Researcher: Which surface of the target, a putative mercuric reductase from Gammaproteobacteria, does this 65-residue minibinder cover?

Target sequence: MSTLKITGMTCDSCAVHVKDALEKVPGVQSADVSYAKGSAKLAIEVGTSPDALTAAVAGLGYRATLADAPSVSTPGGLLDQDARSAGQKRQDG

Starting binder: SRPSSPRDRELIRIMIITSEIAINDLEADLRRLRRRGPAARREIRKVERHLRRVKRIRRELLRQL

A model of the two together, with the target as the first chain:
């Protein structure tokens, strides 16, 4: 079960439209959209494209991020400082 | 500058399709709300604002094809 965080929904009918749009993405078995929580709980098949999910919501005029894929925790690579700094030095070589 | 990969174009097509669905649904919502009269004015404003946003997004997406 995956959770999609959605911002920009301003009415109850918006949640119905988000549900319908998400359920049209290949690999989505069901979507439970909560206007009050600003999120959707998804039953998706393995291999479902996360980018396709966020694109479907973006087409509705909302923003969506997958909460189950916390790629935002340290994406800057501060913990990966060696790889990033070494890359700059290798580019000088 | 970034290359328009086939995957990027597929995502744009998805957004165009859902934006069209959203526009149709929002316009139907507006017609229903307008029949309810002035009591629905606040909801009408919200739906109108959202409809304009979706139309803008769709127009920009169509330029990227």

Modeller: It covers a helical face rich in alanine and glycine, with polar residues and loops at its edges. The binder's helix 1 lies across target A52, A55, A56, G59 and L60 and reaches H17, while helix 2 meets the target loop at G61 and Y62. All structures and outcomes here are computed, not measured.

Researcher: Each trial edits the running best, initially the starting binder. How does T18->A/S19->A in helix 1 fare?

Modeller: Computed binding is about level, so the start stays. Binder T18 rests against target A21, A56, G59 and L60 and hydrogen-bonds to the A56 backbone. Alanine keeps only the A56 packing, and binder residue 19 eases away from target G59. Hydrogen bonds from binder D25 to target H17 and from binder R53 to target G61 also go, so the contacts don't explain the tie.

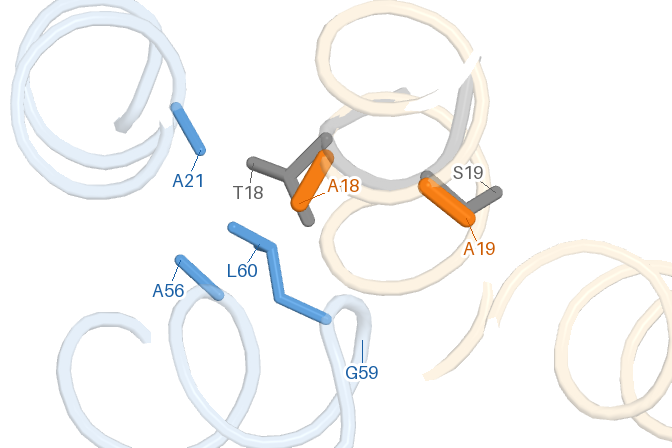
T18->A/S19->A by target A21, A56, G59 and L60, with old side chains gray, new ones orange and target residues blue. Each close-up shows one of several predicted models, with close polar atoms joined by dashes; only those that persist from model to model count as bonds in the text.

Researcher: What about D25->P/V54->R?

Modeller: It is a poorer predicted binder. Binder D25 hydrogen-bonds to target H17, and V54 grazes target G59 to G61. The variant has no reliable placement. Proline may distort helix 1, or arginine may crowd the loop.

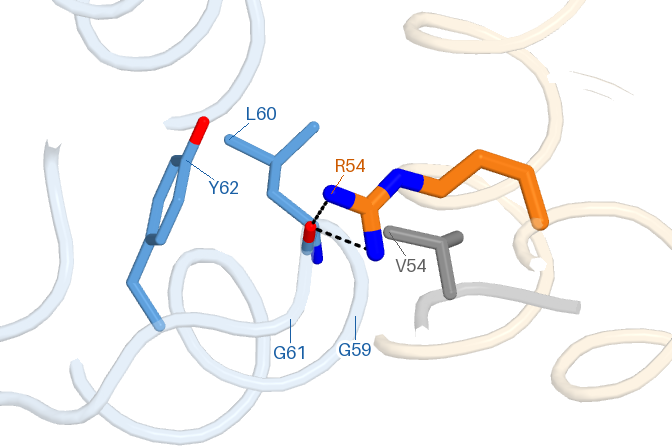
V54->R by target G59, L60, G61 and Y62.

Researcher: And K46->H/I57->V, both in helix 2?

Modeller: Computed binding goes down. Binder K46 only brushes target T10, while I57 leans on target G61. Shorter valine might weaken that packing, but the new pose is uncertain and either edit could be responsible.

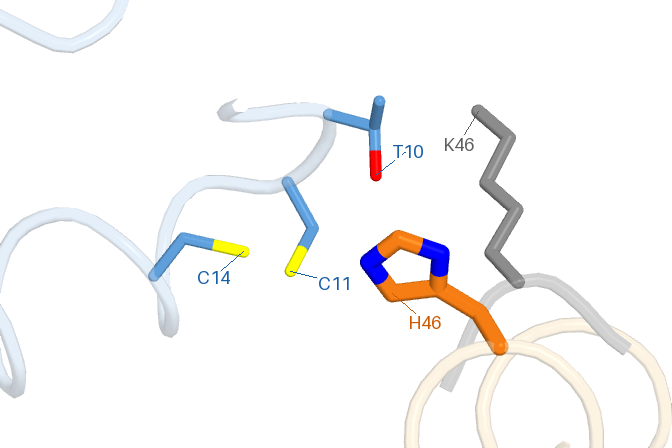
K46->H by target T10, C11 and C14.

Researcher: What does T18->I/V54->M do?

Modeller: It is far inferior by the score, with no dependable pose. Isoleucine replaces the hydroxyl that bonds to the target's A56 backbone with more hydrocarbon, and methionine lengthens a side chain near target L60. The added bulk may hold the helices off the surface.

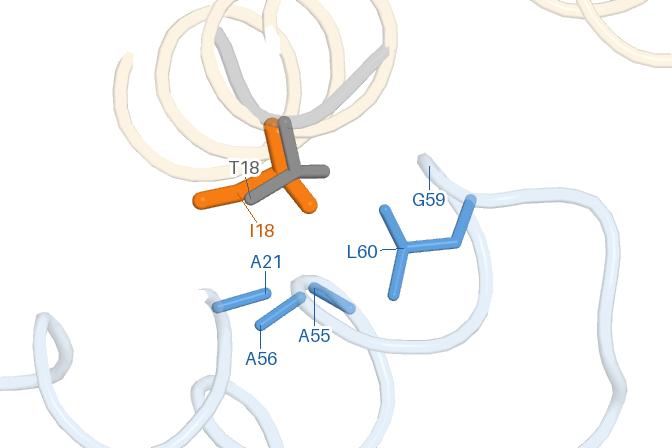
T18->I, overlaid on the earlier pose, by target A21, A56, G59 and L60.

Researcher: Suppose the pair is K46->T/V54->M.

Modeller: The calculation disfavors it. Both original residues touch the target only lightly, and their replacements can't be placed with confidence. The drop is smaller than with T18->I/V54->M, hinting that isoleucine carries its own cost.

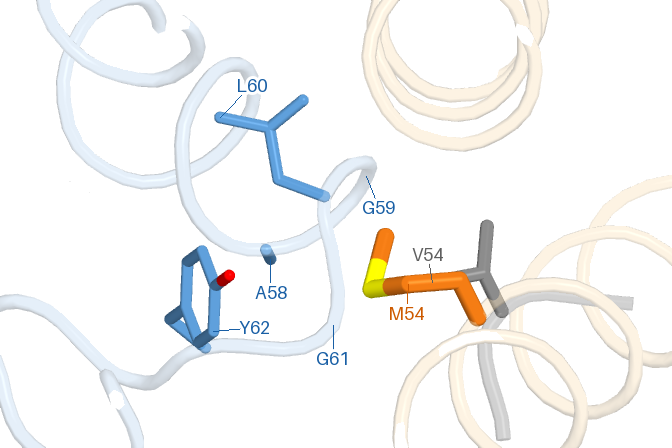
V54->M, overlaid on the earlier pose, by target A58 to Y62.

Researcher: How about I14->H/D29->L?

Modeller: It is inferior by the score. Binder I14 covers target A52, A55 and A56, and binder D29 hydrogen-bonds to target S13 and H17. No clear pose emerges, but a polar ring on alanines and a hydrocarbon beside polar groups both look mismatched.

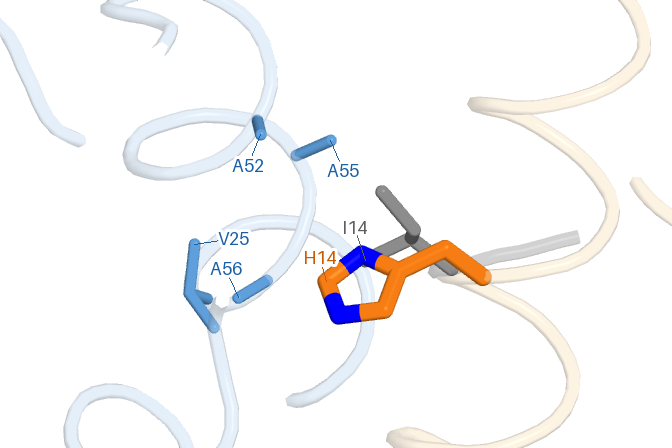
I14->H, overlaid on the earlier pose, by target V25, A52, A55 and A56.

Researcher: What is the effect of A22->F/H50->W?

Modeller: That gives a poorer predicted binder, again without a firm placement. Binder A22 touches target L60, while binder H50 hydrogen-bonds to target Y62 and the L60 backbone. Tryptophan may not reproduce those bonds, or phenylalanine may fit badly.

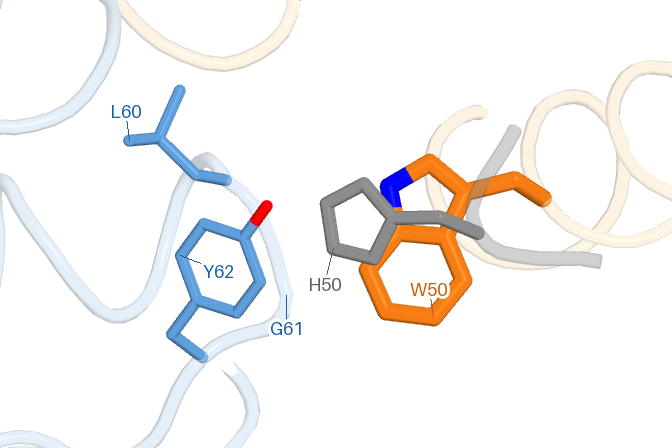
H50->W by target L60, G61 and Y62.

Researcher: And L11->N/S19->Q?

Modeller: Computed binding goes down sharply, and the start remains the running best. Binder L11 lies against target D51, A52 and A55, and binder S19 against target G59. Asparagine gives up nonpolar surface, and glutamine may need too much room, though there is no trustworthy pose to check.

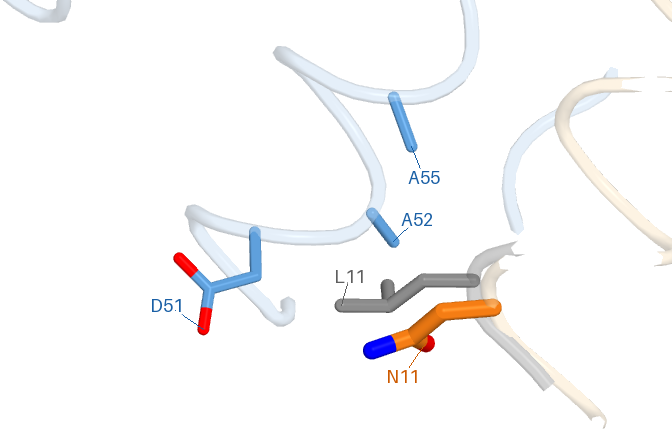
L11->N, overlaid on the earlier pose, by target D51, A52 and A55.

Researcher: What happens with S19->A/D25->S?

Modeller: The calculation disfavors it. Serine at binder position 25 removes a negative charge near target D20 and still touches target H17, but the hydrogen bond is gone. Binder A19 scarcely reaches target G59, and binder H50 loses its packing against target G61.

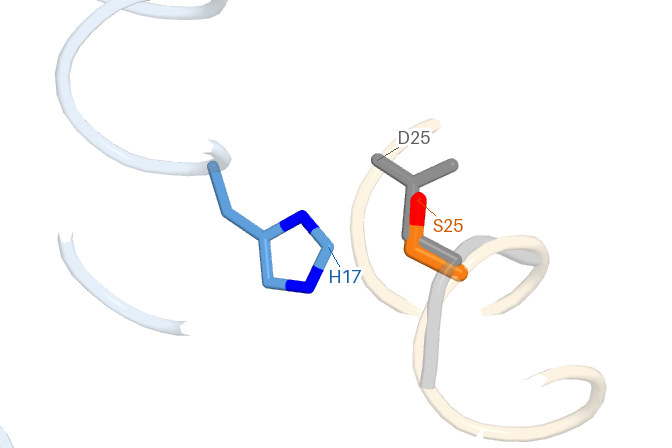
D25->S by target H17.

Researcher: And S19->A/R58->K?

Modeller: It is inferior by the score. Binder A19 still meets target G59, and neither side chain at binder position 58 holds a steady contact. However, binder I14 loses target A52 and A55, and binder M15 loses target G59, suggesting that helix 1 sits less snugly.

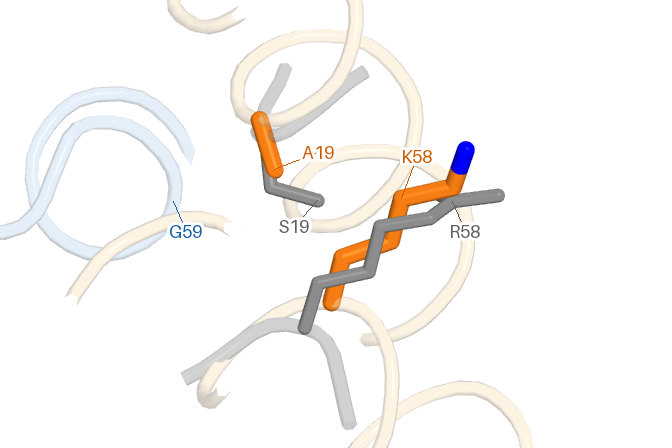
S19->A/R58->K with target G59.

Researcher: How does S19->A/D25->G compare?

Modeller: Computed binding goes up, and this becomes the running best. Glycine hardly reaches target H17, giving up both the hydrogen bond and the charge near target D20. The S19->A/D25->S trial differs only here, so the calculation favors glycine over serine. Both remove the charge, so that alone can't be the reason, and the contacts leave the difference unexplained.

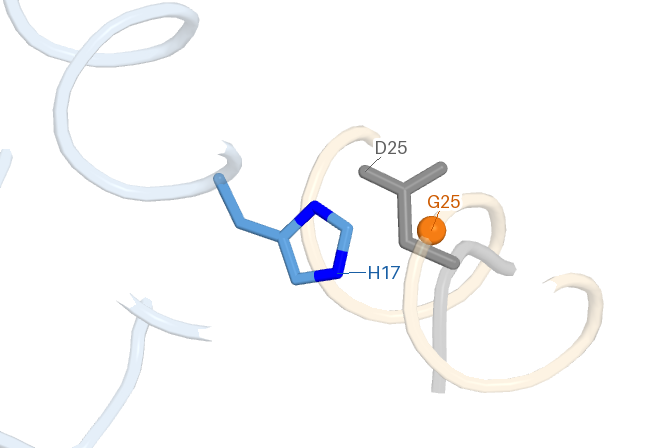
D25->G by target H17.

Researcher: With those edits carried forward, what about I21->W/E43->L?

Modeller: It is a poorer predicted binder. Binder I21 lies against target D20 and K24, whereas tryptophan meets target A21 and K24. Binder residue 43 skims target C11 either way. The large ring may suit this edge less well, but the edits aren't separated.

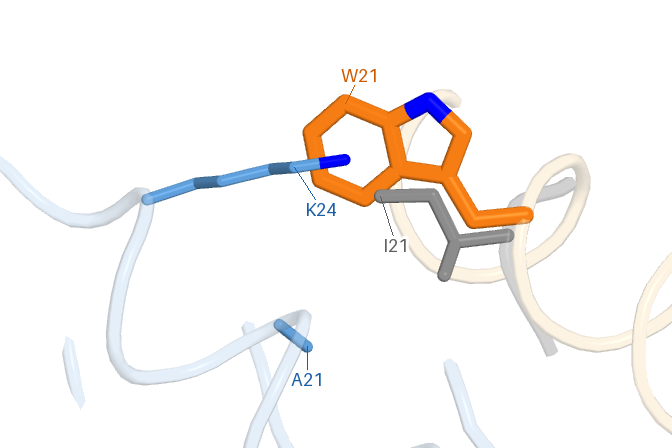
I21->W by target A21 and K24, with the old binder overlaid on the new pose.

Researcher: And A22->E/G25->I?

Modeller: Computed binding goes down. Glutamate keeps contact with target L60 and hydrogen-bonds to target H17, which isoleucine also touches. But binder D29 loses its bonds to target S13 and H17, so the new contacts may displace more useful ones.

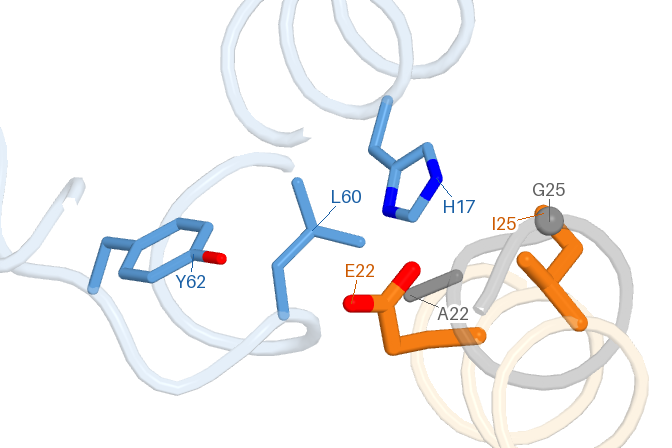
A22->E/G25->I by target H17, L60 and Y62.

Researcher: What comes of T18->N/I57->H?

Modeller: The calculation strongly disfavors it and offers no convincing pose. In the running best, binder T18 sits against target A21 and A56, while I57 lightly touches target A58, G59 and G61. Burying a polar amide among alanines could be costly, though histidine may contribute too.

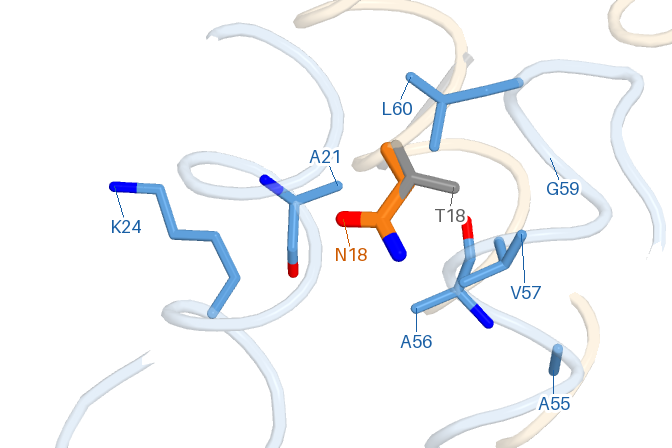
T18->N, overlaid on the earlier pose, by target A21, A56, G59 and L60.

Researcher: How about R53->A/I57->T?

Modeller: It is a far poorer predicted binder. Binder R53 hydrogen-bonds to the target's G61 backbone, with binder I57 close by, and neither replacement keeps a steady contact. Helix 2 probably loses an anchor, as alanine's side chain has neither arginine's reach nor its hydrogen-bond donors.

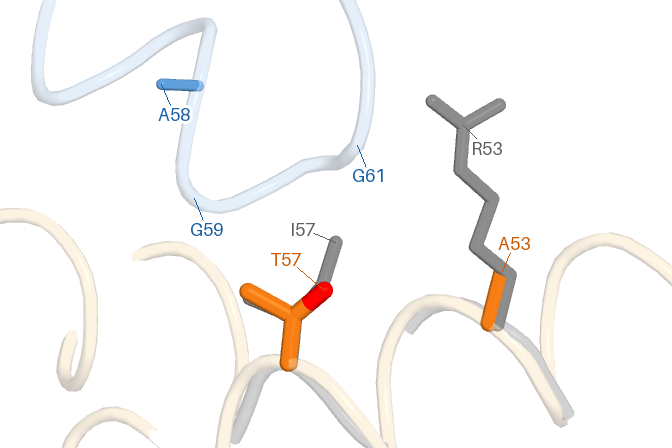
R53->A/I57->T by target A58, G59 and G61.

Researcher: And A22->Y/K46->Y?

Modeller: Computed binding is essentially unchanged, so neither edit is kept. Binder Y22 reaches beyond target L60 to C14, H17 and Y62, hydrogen-bonding to the last, while binder Y46 finds no steady partner. Meanwhile binder H50 loses its bonds to target L60 and Y62, and binder D29 its bond to target S13. Gains and losses may cancel.

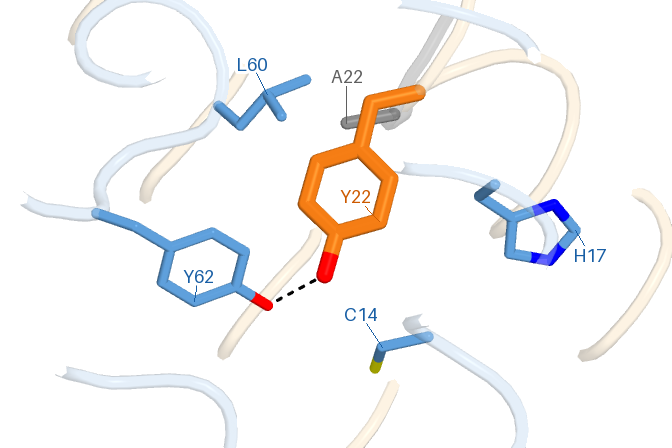
A22->Y by target C14, H17, L60 and Y62.

Researcher: What does T18->A/R41->A give?

Modeller: A better predicted binder, and the new running best. Binder A18 gives up the backbone hydrogen bond but rests on target A56 and G59, and binder I21 gains target A21. Binder residue 41 has no lasting contact before or after. A smaller residue 18 may let the helix settle, though T18->A/S19->A only ties earlier, so the background or R41->A may matter.

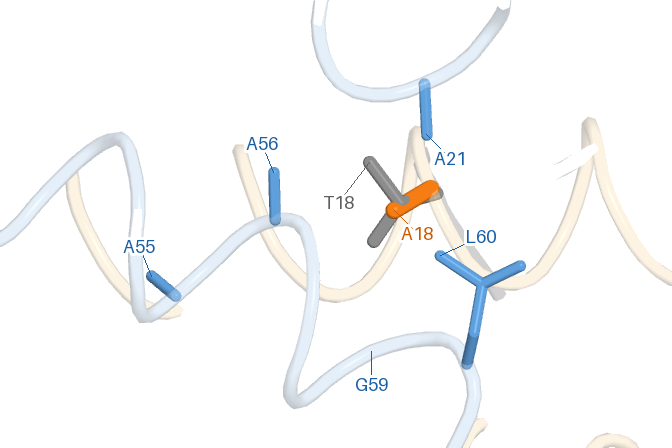
T18->A by target A21, A55, A56, G59 and L60.

Researcher: On that design, what about R7->Y/A22->G?

Modeller: It is superior by the score, and both edits stay. Binder R7 has a salt bridge with target D51 and a hydrogen bond to target S49. Tyrosine instead lies against D51 and hydrogen-bonds to it, while glycine nearly loses touch with target L60. Either the ring's packing or the extra room could help.

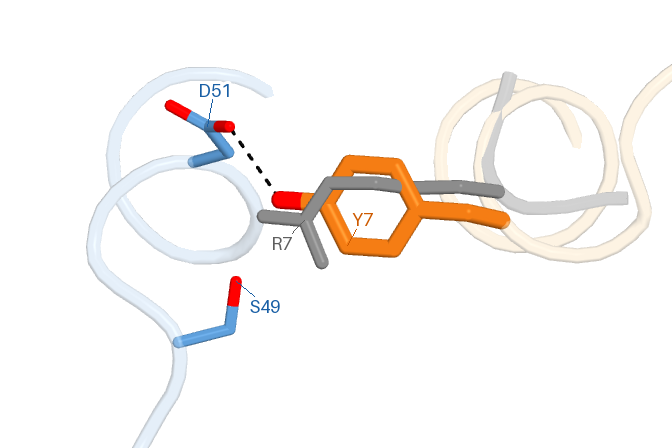
R7->Y by target S49 and D51.

Researcher: Which design is best overall?

Modeller: That one, carrying R7->Y/T18->A/S19->A/A22->G/D25->G/R41->A. It is a far better predicted binder than the start, with a confidently modelled interface.

Final binder: SRPSSPYDRELIRIMIIAAEIGINGLEADLRRLRRRGPAAAREIRKVERHLRRVKRIRRELLRQL

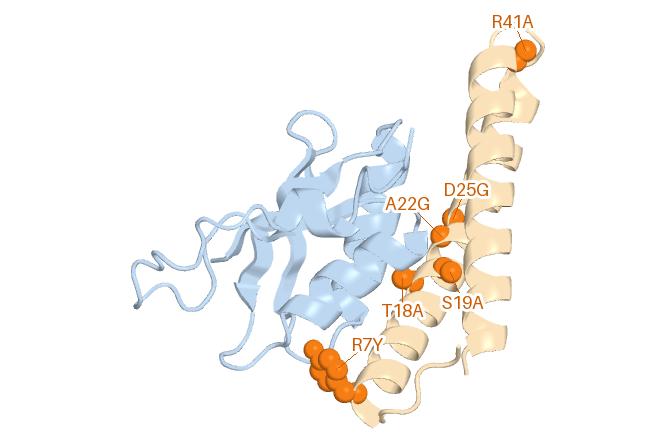
The final complex, with the target pale blue, the binder pale orange and side chains that differ from the start as orange spheres.

Researcher: What does this target want from a binder?

Modeller: The predictions favor nonpolar binder residues L11, I14 and M15 over the target's alanine patch, I21 beside it, and small residues along the same helix: alanine at 18 and 19, glycine at 22 and 25. Around these, they favor hydrogen bonds from binder Y7 to target D51, D29 to target S13 and H17, H50 to target L60 and Y62, and R53 to target G61.

They disfavor variants with polar replacements at binder positions 11 or 14, larger residues at 18 or 54, or substitutions at 29, 50 or 53. Because the edits come in pairs, most of these single-position preferences remain inferences.